Biochemist: The target is a bacterial L-asparaginase N-terminal domain-containing protein. The site mixes the greasy side of a helix with acids, amides and exposed backbone, so how does a binder cover the hydrocarbon without stranding the polar groups? We begin with a helical minibinder of 79 residues.

Target: MVSGEEGAPKEILPLNDVAVINVEPGLANPKSARAIFDLCLQNNPKALVLSTYASGALPDAFTPLISEFSKRDTPVFVVAGNYGSDHGIQTIDYRTQVGPIKAGATLLRDVNVKHLPDVAQAVQSAINQGLTGEALKQAIVEKFGTPVEVAK

Starting binder: QDSSEDFKEILRILRQALNFMKGPLKKLVQKLIKAFKDAYESGDTDFKSIFEKVAAGVDHSKEAKKLFKILLDVLDAFQ

The two are predicted to dock like this:
């Protein structure tokens, strides 16, 4: 029997269902962000992975764009930028982080932009196992953690 | 009206699209990137003409038509 082998990530999976957007500081133009997200939605991904500035901050223009994915039950995972840290998004204590969360994004604690390929692979692997929507979100949160909320 | 900033912006959009475009659409995006870079180096600032020339040379599948519409909306904001 050639089936039944554990889905170990020995090989790089094709990202058939996972879209990756690297949010650079220059990508603050609302029309450009709109265009990129519309092109992404056109490909009908089952998940989106975003890198962000530093600790999950995003321009305000991204909040409604993330909301469109959430309305489609398409998880949006957010990883920290790589600005002198090997850490992911440790805490939720800024207004710009609250916007993406309110829009339905899932911020990841234990990974940052350096791990973007690994995150995309894990998400695609979970999709290959049949996980979608909330189940997919929960599996990725279990693997990479979520930030600690800090009252301010 | 700074055409240098407009070229930078369209190239930024197209380069990001390469991260998730597949198959023929990825090749179309690659063609657009090359066309805009060549035009920038030659001083051609007619962005819509550049786009339309590339679009005329490819099949207009349903997916390609959607891509063209999205990009045309951005180009209208430049012109």
């Amino acid at each position: 029997m050639v089936s039944g082998e554990e889905g170990a990530p020995k090989e790089i999976l094709p990202l058939n269902d996972v879209a990756v957007i690297n949010v650079e500081p220059g990508l603050a133009n609302p029309k450009s962000a709109r265009a990129i997200f519309d092109l992404c939605l056109q490909n009908n991904p089952k998940a989106l992975v975003l890198s962000t500035y530093a600790s999950g901050a995003l321009p305000d223009a991204f909040t409604p764009l993330i909301s469109e994915f959430s309305k489609r039950d398409t998880p949006v995972f957010v990883v920290a930028g790589n600005y002198g840290s090997d850490h992911g998004i440790q805490t939720i204590d800024y207004r710009t982080q609250v916007g993406p969360i309110k829009a339905g994004a899932t911020l990841l604690r234990d990974v940052n932009v350096k791990h973007l390929p690994d995150v995309a692979q894990a998400v695609q692997s979970a999709i290959n196992q049949g996980l979608t929507g909330e189940a997919l979100k929960q599996a990725i949160v279990e693997k990479f953690g979520t930030p600690v909320e800090v009252a301010k | 009206q700074d055409s240098s900033e407009d070229f930078k912006e369209i190239l930024r959009i197209l380069r990001q699209a390469l991260n998730f475009m597949k198959g023929p659409l990825k090749k179309l995006v690659q063609k657009l990137i090359k066309a805009f870079k060549d035009a920038y180096e030659s001083g051609d600032t007619d962005f819509k003409s550049i786009f339309e020339k590339v679009a005329a040379g490819v099949d207009h599948s349903k997916e390609a038509k959607k891509l063209f519409k999205i990009l045309l909306d951005v180009l209208d904001a430049f012109q």

Structural biologist: Every structure and binding effect here is computed, not measured. The binder presents helices 1 and 4 and the loop after helix 1. Its Phe20 lies against target Ala19, Ile21, Ile36, Leu39 and Cys40. Each variant is compared with the parent, the best design so far.

Biochemist: What about M21F, K26R and V74I together? Binder Met21 rests on target Leu39, Val74 grazes target Lys31 and Ala35, and Lys26 has no lasting partner.

Structural biologist: Predicted affinity is much lower. Phe21 reaches target Leu39, Gln42 and Asn43, and Ile74 meets Ala35, while binder Ile70 leaves Ala35. The ring may suit those amides poorly, but three changes share the result.

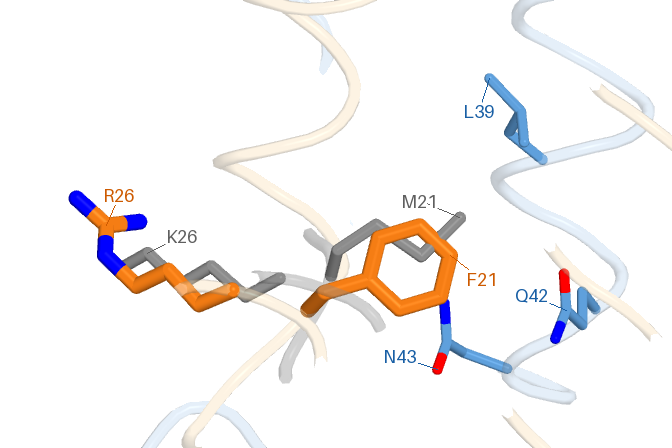
M21F and K26R with target Leu39, Gln42 and Asn43; old side chains are gray, new ones orange and target residues blue. The close-ups each come from a single predicted structure, whose polar contacts are dashed; the text follows the consensus of the predictions, so the two can differ.

Biochemist: And N19L with M21V? Binder Asn19 brushes target Val20 and Asn22, and Met21 covers target Leu39.

Structural biologist: That is a far poorer predicted binder, with no reliable placement on the target. Losing an amide or shortening the loop side chain could each matter.

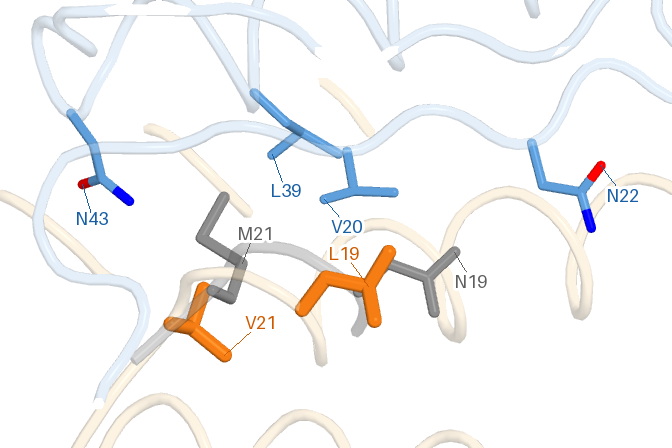
N19L and M21V near target Val20, Asn22, Leu39 and Asn43.

Biochemist: Take E9I, F47L and L67M. Binder Glu9 touches target Asn29 and hydrogen-bonds to Ser32, Leu67 sits on target Leu39, and Phe47 is off the interface.

Structural biologist: The combination is predicted to be advantageous and becomes the parent. Ile9 only skims target Ser32, Met67 keeps Leu39, and Leu47 stays out of contact. The design can evidently spare that hydrogen bond, but the contacts don't explain the gain.

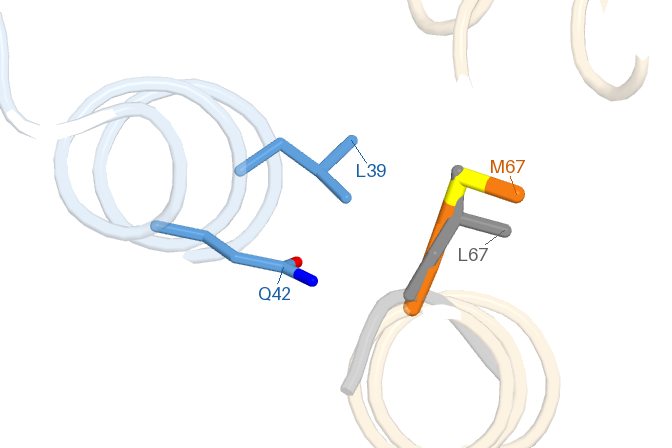
L67M beside target Leu39 and Gln42.

Biochemist: How do M21F and V74I fare on this parent? Met21 still lies on target Leu39, and Val74 is just within reach of Ala35.

Structural biologist: They are predicted to be very damaging. Phe21 again spreads over target Leu39, Gln42 and Asn43, and Ile74 meets Ala35, but binder Lys22 loses a hydrogen bond to the backbone of target Asn16. The loop may be displaced.

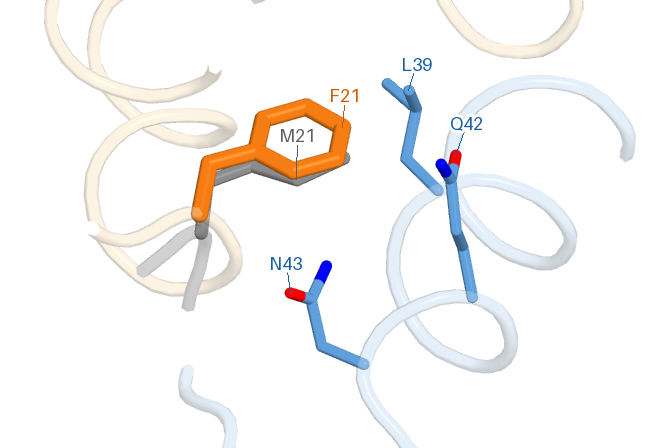
M21F with target Leu39, Gln42 and Asn43.

Biochemist: In helix 4, binder Ile70 spans target Ala35, Asp38 and Leu39, while Leu71 grazes Leu39. What do I70L and L71F do?

Structural biologist: Predicted affinity falls steeply. Leu70 keeps target Asp38 and Leu39 but misses Ala35, and Phe71 leans on Leu39. Different branching beside a larger ring may upset how the helices fit together.

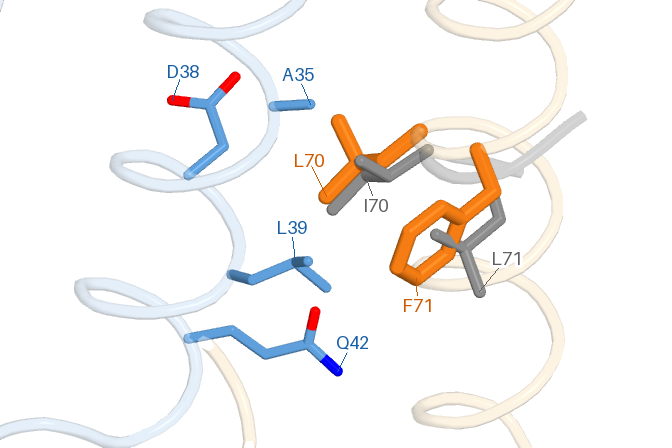
I70L and L71F against target Ala35, Asp38, Leu39 and Gln42.

Biochemist: Consider Q16G with I70R. Binder Gln16 hydrogen-bonds to the backbone of target Asn22 and touches Leu27 and Ile36; Ile70 covers target Ala35, Asp38 and Leu39.

Structural biologist: This is a much poorer predicted binder, and its position is uncertain. Glycine removes the amide and tends to loosen helices, while arginine brings charge to a partly greasy patch. Either might be responsible.

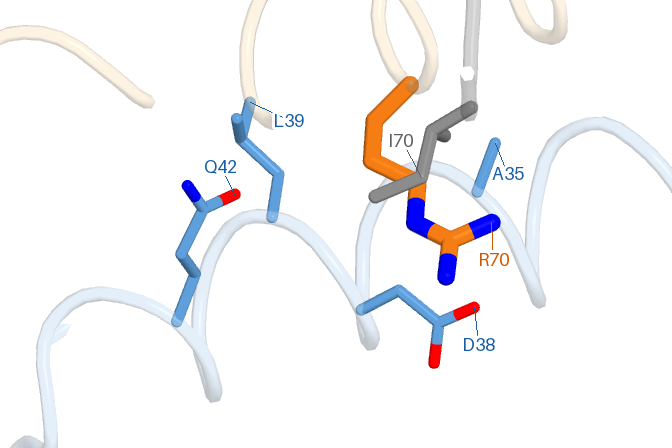
I70R near target Ala35, Asp38, Leu39 and Gln42.

Biochemist: And Q1S with M21Y? Binder Gln1 has no regular partner, and Met21 has target Leu39.

Structural biologist: The pair is predicted to be tolerated, with no real gain, so the parent stays. Tyr21 touches the same three target residues as phenylalanine did and also hydrogen-bonds to Gln42. Its hydroxyl may make a ring acceptable at this polar edge.

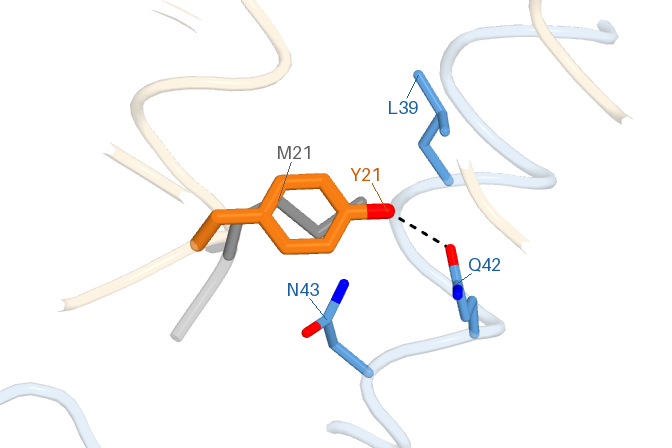
M21Y with target Leu39, Gln42 and Asn43.

Biochemist: What of Q16R and F20M? Gln16 holds the backbone of target Asn22, and Phe20 here contacts target Ala19, Leu39 and Cys40.

Structural biologist: They are predicted to be severely damaging, and no dependable complex emerges. Arginine probably cannot reproduce the amide's geometry, and methionine lacks the ring's broad face, though the two effects cannot be separated.

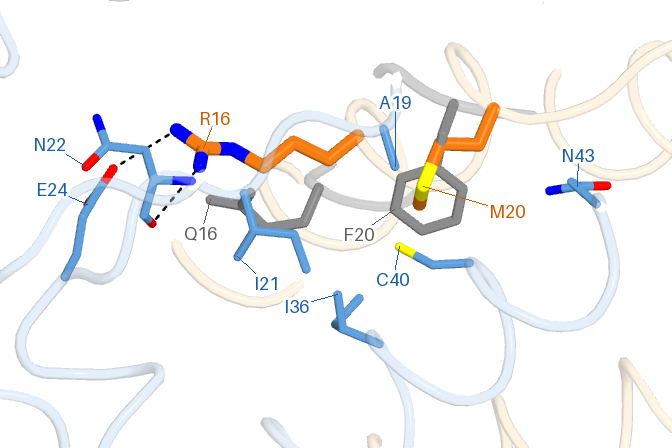
F20M and Q16R among target Ala19, Ile21, Asn22, Glu24, Ile36, Cys40 and Asn43.

Biochemist: Suppose M21Y comes with A17Y. Binder Ala17 lightly touches target Ile36 and Leu39, and Met21 also meets Leu39.

Structural biologist: Predicted affinity is far lower, with no trustworthy binding geometry. Since Tyr21 is tolerated alongside Q1S, suspicion falls on Tyr17, which probably lacks room against the target helix.

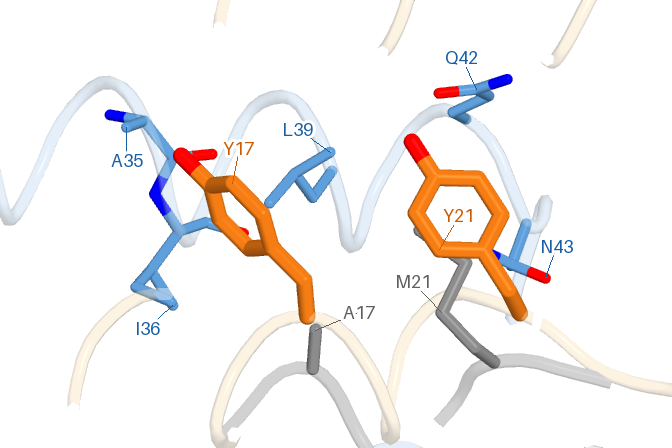
M21Y and A17Y, superimposed on the parent's pose, with target Ala35, Ile36, Leu39, Gln42 and Asn43.

Biochemist: How about I70V and D73R? Ile70 lies across target Ala35, Asp38 and Leu39, whereas binder Asp73 makes no sustained contact.

Structural biologist: This is a better predicted binder, and both changes are kept. Arg73 forms a salt bridge with target Asp38, and Val70 touches Asp38, Leu39 and Gln42. Binder Phe20 adds target Ile21 and Asn43, although binder Glu63 and Lys66 release Gln42. Replacing a like charge with an opposite one plausibly helps, but valine may contribute too.

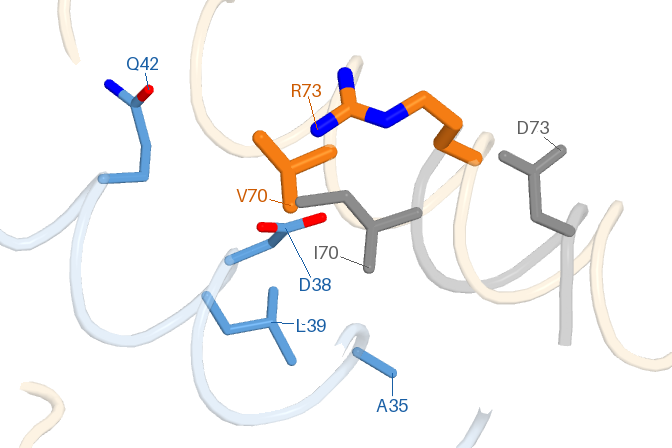
I70V and D73R facing target Ala35, Asp38, Leu39 and Gln42.

Biochemist: Then I13V with L25F? Binder Ile13 nestles against target Ser32, Ala35 and Ile36, and Leu25 is away from the target.

Structural biologist: Predicted affinity is lower. Val13 keeps the same neighbours, Phe25 finds none, and binder Ala77 leaves target Lys31. Valine may fill the space less well, or the ring may disturb the binder's own packing.

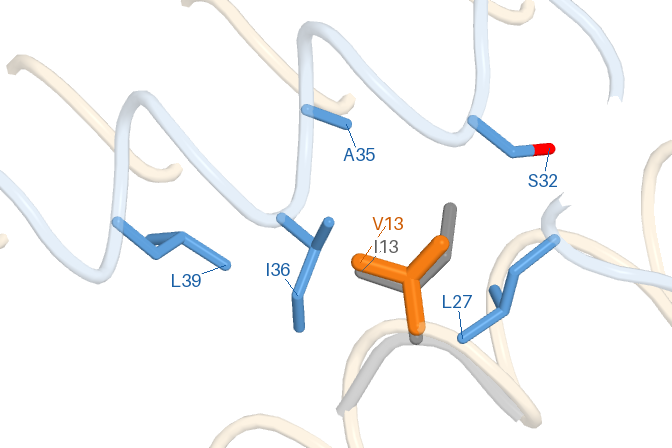
I13V with target Leu27, Ser32, Ala35, Ile36 and Leu39.

Biochemist: What happens with M21A, L47I and R73N? Met21 contacts target Leu39, Arg73 pairs with target Asp38, and Leu47 has no target partner.

Structural biologist: The set is predicted to be highly damaging. Ala21 merely brushes target Asn43, while Asn73 and Ile47 make no lasting target contact. Giving up both the cover on Leu39 and the salt bridge is a likely explanation.

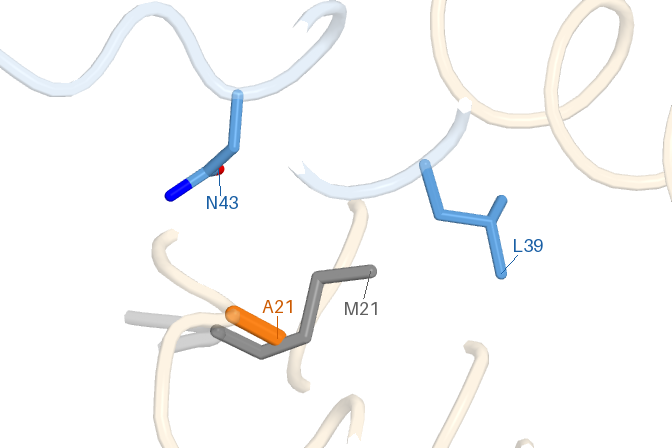
M21A near target Leu39 and Asn43.

Biochemist: And R12K with M67E? In this parent, binder Arg12 forms a salt bridge with target Glu24, and Met67 lies along target Gln42 and Asn43.

Structural biologist: That makes a much poorer predicted binder. Lys12 preserves the bridge and adds target Leu27, but Glu67 retains only Gln42, and binder Phe20 loses target Ile21. I suspect the cost of a carboxylate near the greasy patch, though it is not isolated.

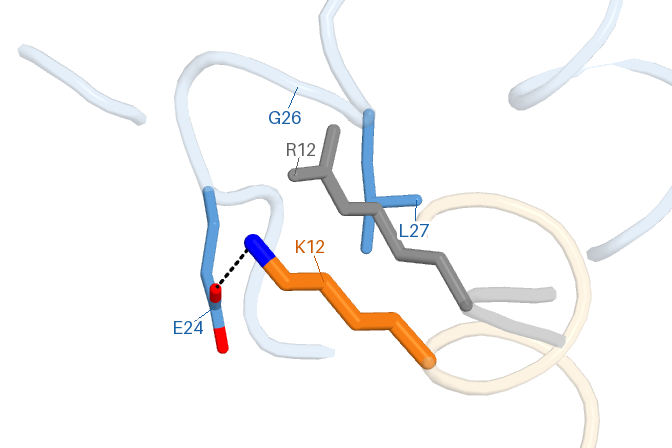
R12K beside target Glu24, Gly26 and Leu27.

Biochemist: M67L with R73N alters Met67, on target Gln42 and Asn43, and Arg73, on target Asp38. What follows?

Structural biologist: Predicted affinity drops sharply. Leu67 turns to target Leu39, and Asn73 has no partner. Both variants carrying R73N do badly, which suggests the salt bridge matters, although each includes other changes.

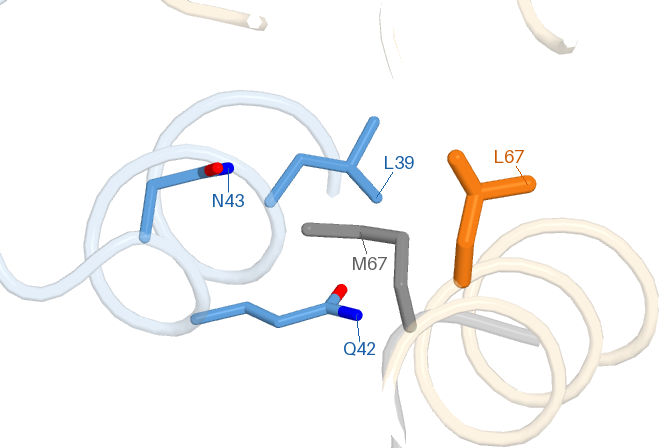
M67L with target Leu39, Gln42 and Asn43.

Biochemist: Consider R12T and K22R. Arg12 pairs with target Glu24, while binder Lys22 hydrogen-bonds to the backbone of target Leu15 and touches Asn16.

Structural biologist: These are predicted to be advantageous, giving a new parent. Thr12 rests on target Glu24 and Leu27, and binder Arg15 takes over the salt bridge. Arg22 keeps the backbone bond and also lies against target Leu15. The gain may come from extra packing with the charge pairing preserved.

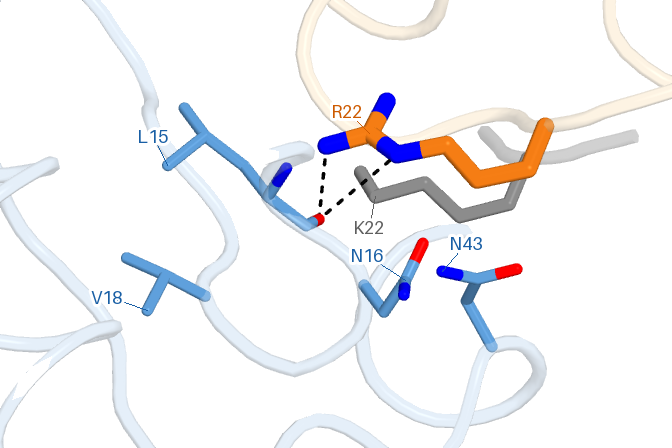
K22R near target Leu15, Asn16, Val18 and Asn43.

Biochemist: What about K26R and V74I here? Binder Lys26 has no steady partner, and Val74 now contacts target Ala35 and Leu39.

Structural biologist: Predicted affinity is essentially unchanged, so neither is adopted. Ile74 keeps the same neighbours, and binder Arg26 and Arg22 reach target Pro14. That points to Phe21 as the trouble in the earlier variants with V74I, though their parents differ.

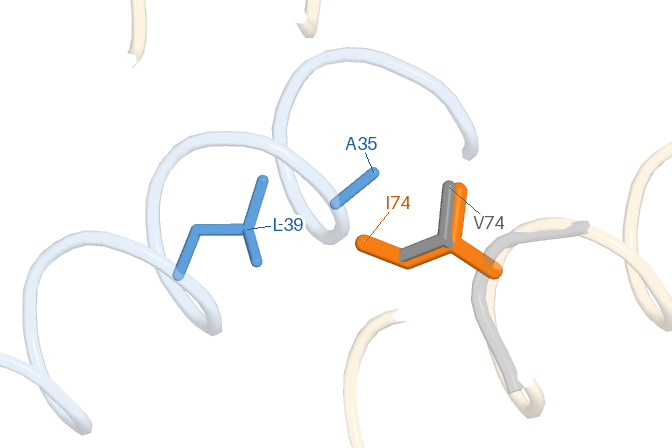
V74I against target Ala35 and Leu39.

Biochemist: And T12I with R22L? Thr12 touches target Glu24 and Leu27, and Arg22 holds the backbone of target Leu15.

Structural biologist: The result is a poorer predicted binder. Ile12 keeps only target Leu27, and Leu22 touches Asn16 without the backbone bond. Neither side chain can donate a hydrogen bond, which probably suits these polar margins poorly.

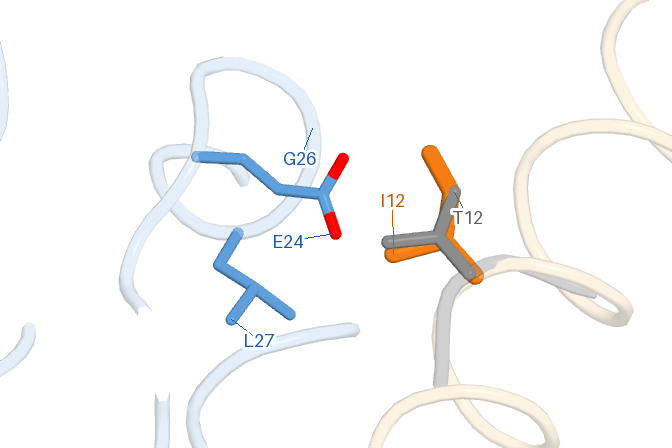
T12I with target Glu24, Gly26 and Leu27.

Biochemist: How do N19Y and A77V fare? Binder Asn19 rests on target Val20, and Ala77 touches target Lys31, hydrogen-bonding to it through its own backbone.

Structural biologist: They are predicted to be strongly damaging. Tyr19 and Val77 keep those neighbours, but the hydrogen bond disappears. Branching at 77 may spoil a close approach, though the tyrosine could also be at fault.

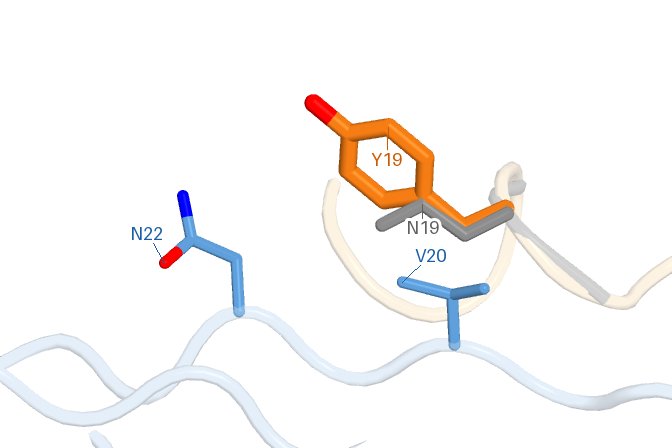
N19Y beside target Val20 and Asn22.

Biochemist: Which design comes out best overall?

Structural biologist: The one carrying E9I, R12T, K22R, F47L, L67M, I70V and D73R. It is a far better predicted binder than the start, and its interface is modelled with confidence.

Final binder: QDSSEDFKIILTILRQALNFMRGPLKKLVQKLIKAFKDAYESGDTDLKSIFEKVAAGVDHSKEAKKMFKVLLRVLDAFQ

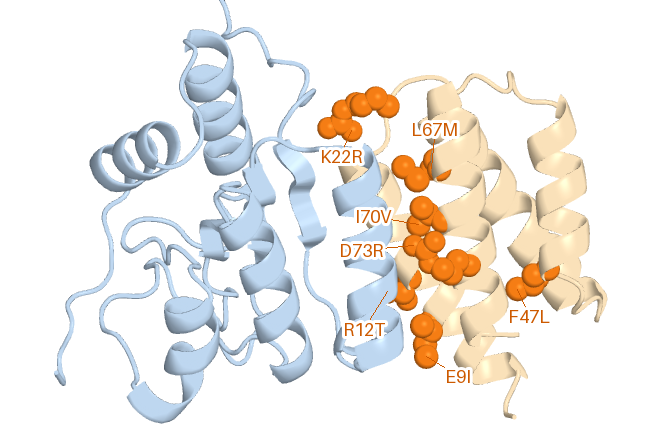
The final complex, with the target pale blue, the binder pale orange and side chains that differ from the start as orange spheres.

Biochemist: So what does this target want from a binder?

Structural biologist: The predictions favor a fitted hydrophobic centre with polar partners around it. Binder Phe20 covers target Ala19, Ile21, Ile36, Leu39 and Cys40. Binder Met21, Val70, Leu71 and Val74 surround target Leu39, with Ile13 on Ala35 and Met67 along Gln42 and Asn43. Tyrosine at 21 and isoleucine at 74 appear acceptable.

At the edges, they favor binder Gln16 and Arg22 bonding to the backbone of target Asn22 and Leu15, and binder Arg15 and Arg73 pairing with target Glu24 and Asp38. Binder Thr12 and Asn19 supply small polar side chains there.

They argue against bulk at binder positions 17 and 77, phenylalanine or short side chains at 21, an acid at 67, and removing those polar anchors. Because the changes come in groups, each individual preference remains an inference.